# Fitting a nanobody to a Rap1a domain protein

A single alanine on a target helix, with only a methyl group for a side chain, lies surrounded by a nanobody's hydrophobic residues. It belongs to a Rap1a immunity protein domain-containing protein from Gammaproteobacteria.

Target sequence: MRVCLLGFLMFALPLQAQETPQVLGYGVRSCEHYNDVFEGWENGQAEQIAEYLHYRDWLTGLVTGLSLATATDVLKGVEVKGAMRRIQVYCDEHPTDDFFTATMDLIRILSGLK

Starting nanobody: EVQLVESGGGLVQPGGSLRLSCAASGFTIIGYIMGWFRQAPGQEREFVALISPGGDFTDYEDSAKGRFTISRDNAKNTVYLQMNSLKPEDTGVYFCAAIRYDDYTGRTTVYWGQGTQVTVSS

Modelled complex:
Amino acid sequence: MRVCLLGFLMFALPLQAQETPQVLGYGVRSCEHYNDVFEGWENGQAEQIAEYLHYRDWLTGLVTGLSLATATDVLKGVEVKGAMRRIQVYCDEHPTDDFFTATMDLIRILSGLK
Amino acid sequence: EVQLVESGGGLVQPGGSLRLSCAASGFTIIGYIMGWFRQAPGQEREFVALISPGGDFTDYEDSAKGRFTISRDNAKNTVYLQMNSLKPEDTGVYFCAAIRYDDYTGRTTVYWGQGTQVTVSS
């Protein structure tokens, strides 16, 4: 009389689903790349104008979403063009950071203002 | 065949006005940034004005602010530059440009027109 012991081997738990939201789009681009694009846009170079506007659109989308979610103006009345320049200043000092990190640093600074 | 054709240039006195037109054929300007650039003899082509694909954002070089207005009519496949209070330093060949960045290729496409001469002289 053969008894088949079907032992359930301890299996490794399945791959965990990612719960942390990922940054998408132009927010993942480096500060170094943003600095190059910003310089080209300031100098009126056609090649950089399109990418500058992609960064701007990404920023305005994020700001709209965060402001609606928090019921506050996260830019504290700073104009988008001014925010883009402040982010450029941050990126000069942090060339390996991404555009998302630079944007969130600006928002953090502005949230400390009353 | 892709073409941008500028028109409306000419000779005008200081303080005068011109309206430049840029008609596109062989493609639609929908989805393109449209811009105007100017080139004086012996100089590099300089940015003058841009308008976003949706028409909701415009920008101008410093001396053009308050004097020039860029607009687009997607139904007519045409972009305009209204130039008021013209000065001698506005003299040059004005080029229309259609600009688009392609995320798949990582390249920027720029189509250029042939240019139209603007001369501001007394």
């Amino acid at each position: 009389m053969r008894v088949c012991l079907l032992g359930f081997l301890m299996f490794a738990l399945p791959l965990q689903a990612q719960e942390t939201p990922q940054v998408l789009g132009y927010g993942v681009r480096s500060c170094e790349h943003y600095n190059d694009v910003f310089e080209g846009w300031e100098n009126g170079q056609a090649e950089q104008i399109a990418e500058y506007l992609h960064y701007r659109d990404w920023l305005t989308g994020l700001v709209t979403g965060l402001s609606l979610a928090t019921a506050t103006d996260v830019l504290k009345g700073v104009e988008v063009k001014g925010a883009m320049r402040r982010i450029q200043v941050y990126c000069d000092e942090h060339p390996t950071d991404d555009f998302f990190t630079a944007t969130m640093d600006l928002i953090r600074i502005l949230s400390g203002l009353k | 065949e892709v073409q941008l054709v500028e028109s409306g240039g000419g000779l005008v006195q200081p303080g005068g006005s011109l309206r430049l037109s840029c008609a596109a054929s062989g493609f639609t300007i929908i989805g393109y940034i449209m811009g105007w650039f100017r080139q004086a003899p012996g100089q590099e082509r300089e940015f003058v004005a841009l308008i976003s694909p949706g028409g909701d954002f415009t920008d101008y070089e410093d001396s053009a602010k308050g004097r020039f207005t860029i607009s687009r009519d997607n139904a007519k496949n045409t972009v305009y530059l209204q130039m008021n209070s013209l000065k001698p330093e506005d003299t040059g060949v004005y080029f229309c440009a259609a600009i688009r960045y392609d995320d798949y290729t990582g390249r920027t496409t720029v189509y250029w027109g042939q240019g139209t001469q603007v001369t501001v002289s007394s």

That alanine is A46, and around it gather the binder's framework residues F37 and W112, with I99 and V110 of CDR3, the third binding loop. Nearby, target I49, A50 and L53 extend the nonpolar surface. Numbering runs sequentially along each chain and follows no antibody scheme.

Every structure and every effect on binding here is computed, not measured. Each variant is made from, and compared with, the best design so far, called the reference.

## 1. I33Y

Binder I33, in CDR1, rests against target I49, A50 and L53. What happens when it becomes tyrosine?

The variant is predicted to bind far worse, and I33 stays. No reliable pose emerges, but the ring is probably too bulky to lie so close to the helix.

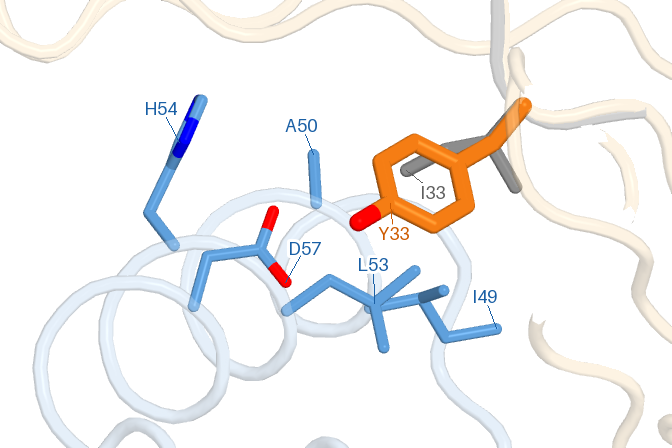
I33Y laid onto the reference pose, with the old side chain gray, the new one orange, and target I49, A50 and L53 blue. The close-ups each come from a single predicted structure, whose polar contacts are dashed; only those that persist from model to model count as bonds in the text.

## 2. I99M

In CDR3, binder I99 touches target A46. How does methionine fare in its place?

It is predicted to bind better, and I99M enters the reference. M99 keeps A46 and also reaches target I49, suggesting that a longer, flexible chain covers more of the nonpolar patch.

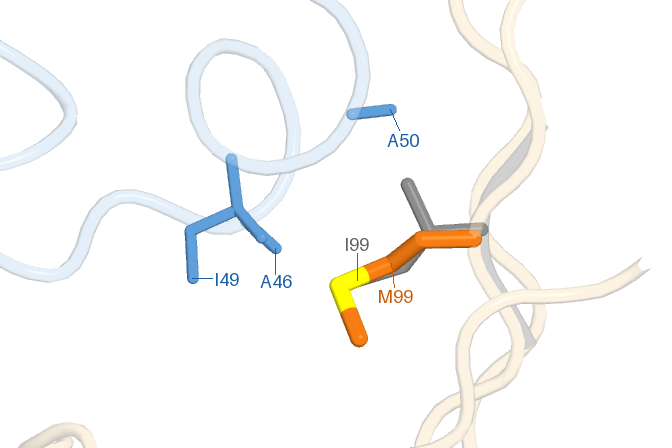
I99M beside target A46, I49 and A50.

## 3. T108Y

Binder T108, also in CDR3, lies against target E47 and hydrogen-bonds to its backbone. What does tyrosine do here?

The mutation is predicted to be strongly deleterious and is dropped. The complex cannot be modelled with confidence. Although both residues carry a hydroxyl, tyrosine likely needs more room than the target backbone allows.

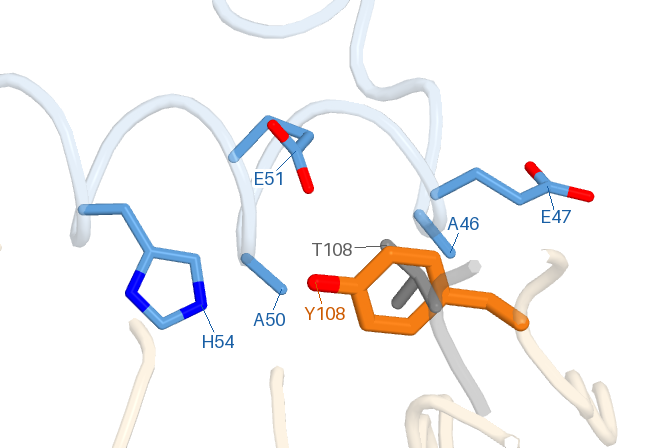
T108Y with target A46, E47, A50 and E51.

## 4. M99Y

The binder's M99 now spans target A46 and I49. How does tyrosine compare?

Predicted binding is much worse, so methionine remains. There is no trustworthy pose to inspect, though a rigid ring may be unable to follow a surface that methionine bends along.

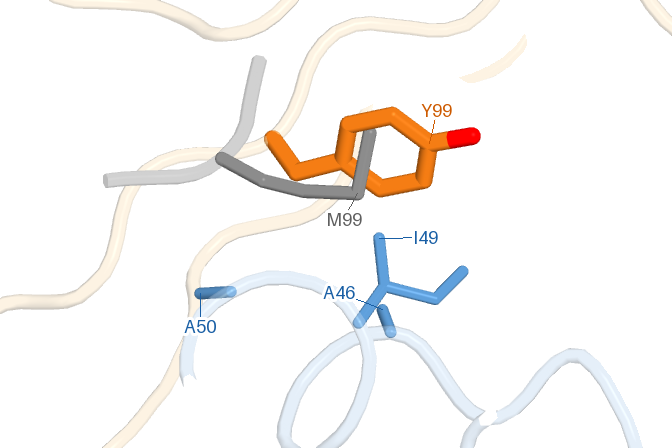
M99Y near target A46, I49 and A50.

## 5. R100K

R100 of the binder's CDR3 only grazes target A50. Does a change to lysine matter?

It is predicted to be neutral, and the reference keeps arginine. Lysine makes the same glancing contact and has the same charge, so the target presumably meets little that is new.

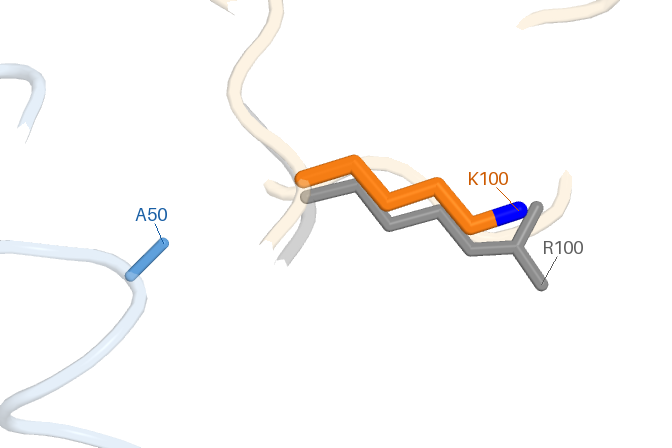
R100K next to target A50.

## 6. D103V

Binder D103, in CDR3, is just within reach of target Y26 and H54. What follows if valine replaces its charge with hydrocarbon?

The variant is predicted to bind about as well, and D103 is retained. Valine settles against Y26 and H54, and binder Y101 gains a backbone hydrogen bond with H54. The contacts do not explain why these additions bring no benefit.

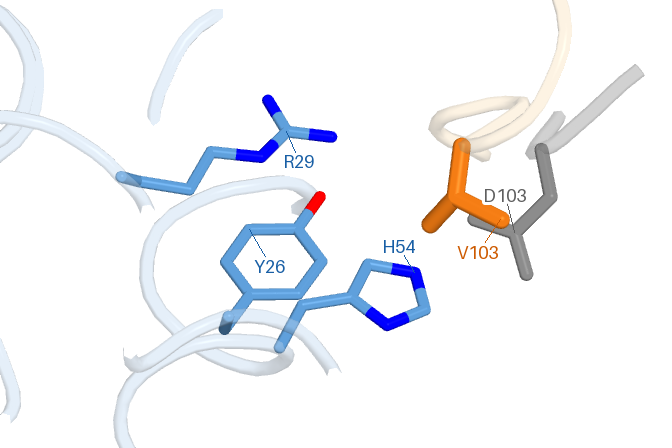
D103V with target Y26, R29 and H54.

## 7. T108H

Binder T108 still sits against target E47, bonded to its backbone. What about histidine, which is polar and smaller than tyrosine?

Histidine is predicted to bind far worse, leaving threonine in place. Again no dependable pose results. The shared fate of both rings points to limited space.

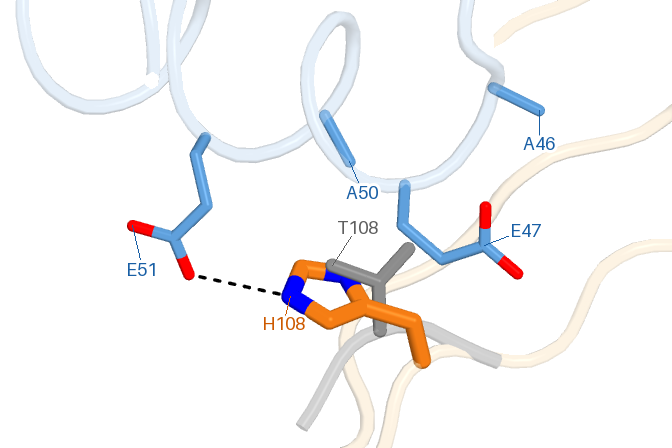
T108H near target A46, E47, A50 and E51.

## 8. Y101H

Binder Y101, in CDR3, hydrogen-bonds to target R29 and leans on A50, E51 and H54. How does histidine do at this position?

This variant is predicted to bind far better and becomes the reference. H101 gives up R29 and A50, stays against E51 and H54, and forms a hydrogen bond to E51. A compact polar ring plausibly fits beside that glutamate more comfortably.

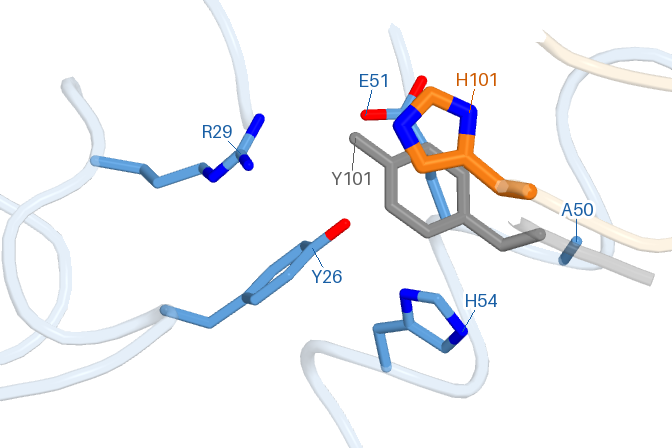
Y101H among target Y26, R29, A50, E51 and H54.

## 9. D59T

In CDR2, binder D59 forms a salt bridge with target K81. What is the effect of uncharged threonine?

The mutation is predicted to be highly deleterious, so D59 stays. No convincing pose is found. Threonine cannot form the salt bridge, and removing the acid may also leave binder K65 facing the like charge of K81 without a counterweight.

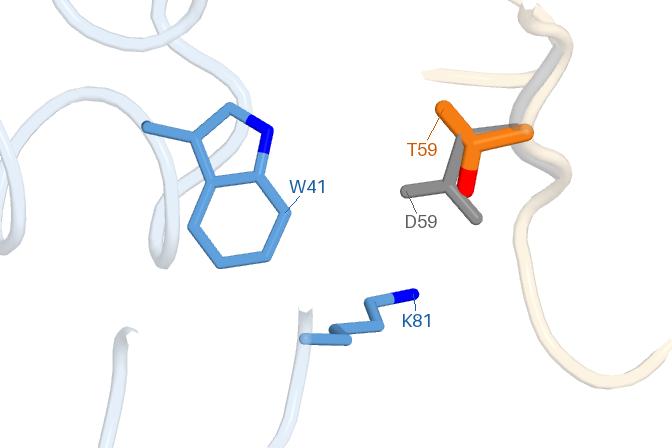
D59T laid onto the reference pose, with target W41 and K81.

## 10. L50M

Binder L50, in CDR2, contacts target I49. What comes of trying methionine here?

It is predicted to bind worse and is not kept. M50 lies against target L53 instead of I49. Since both side chains are nonpolar, leucine's branched shape seems the better fit.

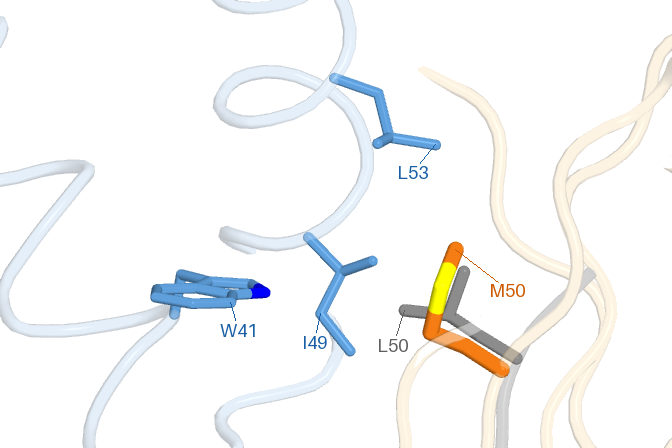
L50M with target W41, I49 and L53.

## 11. R100K

Binder R100 still brushes target A50, but its neighbour is now histidine. How does lysine fare in this setting?

Once more the mutation is predicted to be neutral, and R100 remains. K100 skims A50, while binder H101 picks up contact with that alanine. Position 100 appears peripheral, at least for positive residues.

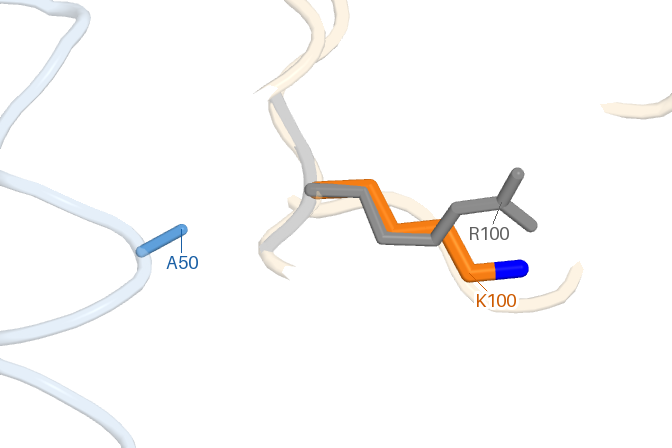
R100K alongside target A50.

## 12. M99K

Binder M99 covers target A46 and I49, close to the acidic E47. What happens with lysine, similarly flexible but positively charged?

Predicted binding becomes far worse, and M99 is kept. The variant has no reliable pose. Burying a charge against nonpolar residues probably costs more than a nearby acid can repay.

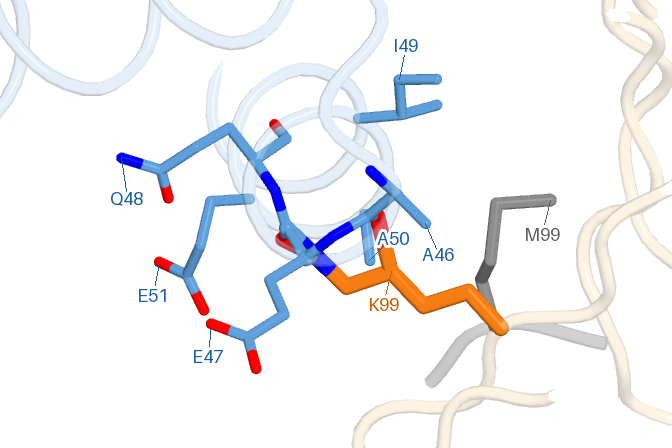
M99K with the target stretch from A46 to E51.

## 13. I33L

Binder I33 meets target I49, A50 and L53. Does its isomer leucine make a difference?

It does: the mutation is predicted to be severely deleterious and is set aside. The binder cannot be placed confidently. With size unchanged, shape is the likely cause, as isoleucine branches at the beta carbon, next to the backbone, and leucine one carbon farther out.

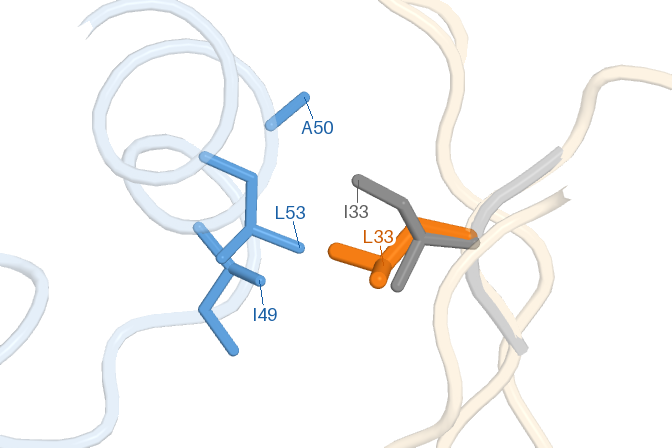
I33L laid onto the reference pose, with target I49, A50 and L53.

## 14. F57D

F57, in the binder's CDR2, lies across target L53 and R56. What does aspartate do beside that arginine?

The variant is predicted to bind much worse, so F57 stays. No credible complex emerges. Any attraction to R56 apparently fails to replace a ring that covers both leucine and arginine.

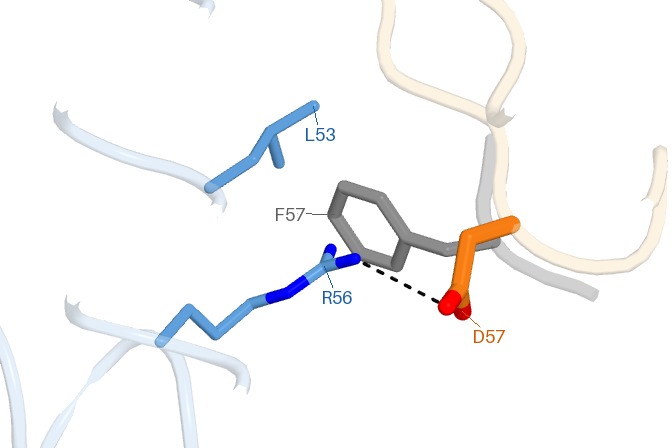
F57D facing target L53 and R56.

## 15. I33P

What if binder I33, still against target I49, A50 and L53, becomes the smaller, cyclic proline?

Proline is predicted to be strongly deleterious, and the reference is unchanged. P33 retains only L53. Binder H101 stops packing against target E51, and binder D103 loses a hydrogen bond that it makes to target Y26 in the reference.

Binder D56 gains a salt bridge to target R56, and binder K65 is no longer close to target K81, but these changes do not compensate. Proline's constrained backbone may shift how the whole nanobody sits.

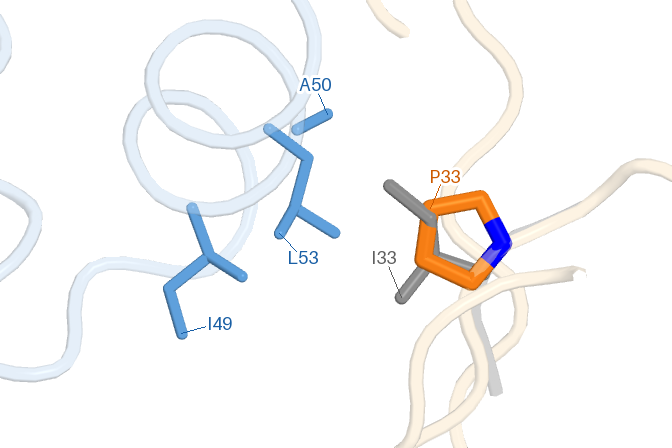
I33P beside target I49, A50 and L53.

## 16. I33V

Valine is one carbon shorter than binder I33. How does it fare at the same contact with target I49, A50 and L53?

It is predicted to bind better, and I33V joins the reference. V33 releases I49 but holds A50 and L53. Binder H101 gains contact with A50 and loses its hydrogen bond to target E51, so that bond looks dispensable. Valine preserves the beta branch that tyrosine, leucine and proline lack, and its smaller size may ease the fit.

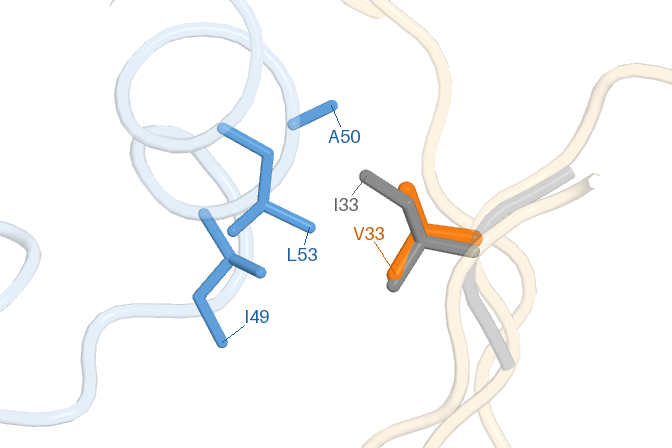
I33V with target I49, A50 and L53.

## 17. F57E

Binder F57 continues to cover target L53 and R56. What does glutamate, with a longer reach than aspartate, achieve?

Binding is predicted to be far worse, and phenylalanine remains. The pose is too uncertain to read. Both acids fare alike, which suggests that nonpolar surface matters more here than a complementary charge.

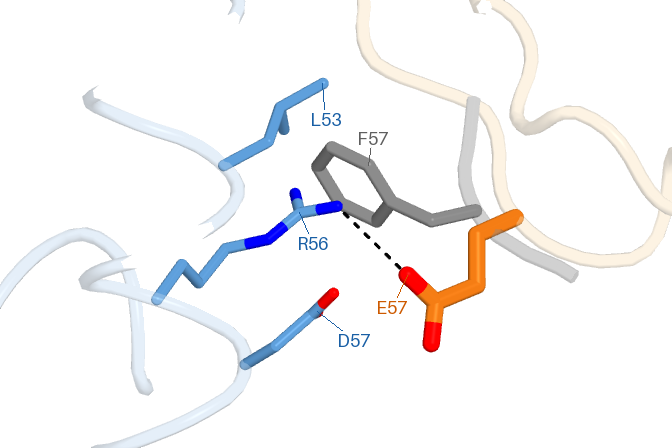
F57E near target L53, R56 and D57.

## 18. L50D

In the current reference, binder L50 rests against target W41. What results from putting aspartate there?

The mutation is predicted to be very deleterious, so L50 is kept. No dependable pose is obtained. A carboxylate beside the tryptophan would probably shed its water without finding a charged partner.

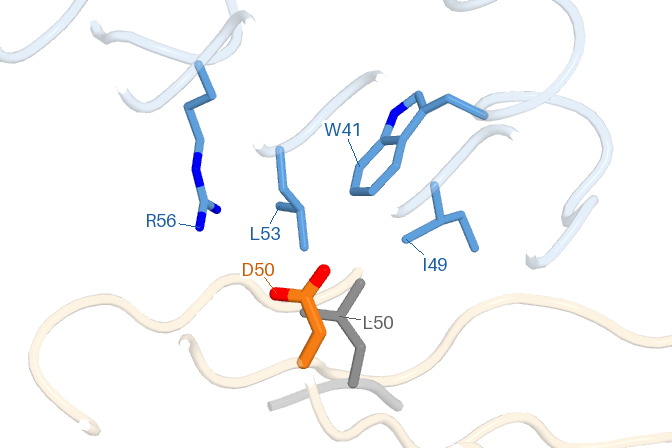
L50D among target W41, I49, L53 and R56.

## What this target wants from a binder

The best design carries I33V, I99M and Y101H, and is predicted to bind far better than the starting nanobody, with a confidently modelled interface.

Its sequence: EVQLVESGGGLVQPGGSLRLSCAASGFTIIGYVMGWFRQAPGQEREFVALISPGGDFTDYEDSAKGRFTISRDNAKNTVYLQMNSLKPEDTGVYFCAAMRHDDYTGRTTVYWGQGTQVTVSS

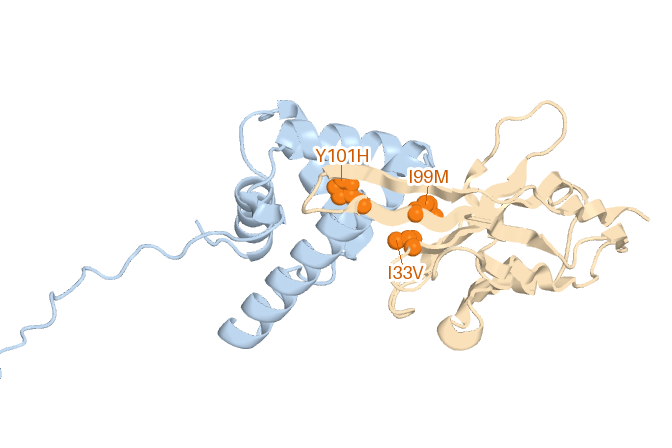
The whole final complex, with the target pale blue, the binder pale orange and the side chains that differ from the start as orange spheres.

The predictions favor closely fitted nonpolar side chains over target A46, I49, A50 and L53. On the binder, that means a small beta-branched residue at 33, flexible uncharged methionine at 99, leucine at 50 beside target W41, and phenylalanine at 57 across target L53 and R56. Binder F37, F47, V110 and W112 complete this surface, although no variant tests them.

Around the polar rim, they favor histidine at binder position 101 against target E51 and H54, aspartate at 59 opposite target K81, and compact threonine at 108 beside target E47. Binder positions 100 and 103 tolerate the substitutions tried.

They disfavor aromatic rings at 99 and 108, lysine at 99, acids at 50 and 57, loss of the acid at 59, and tyrosine, leucine or proline at 33. Methionine, predicted to help at 99 and to hurt at 50, shows that even a nonpolar side chain has to suit its particular place.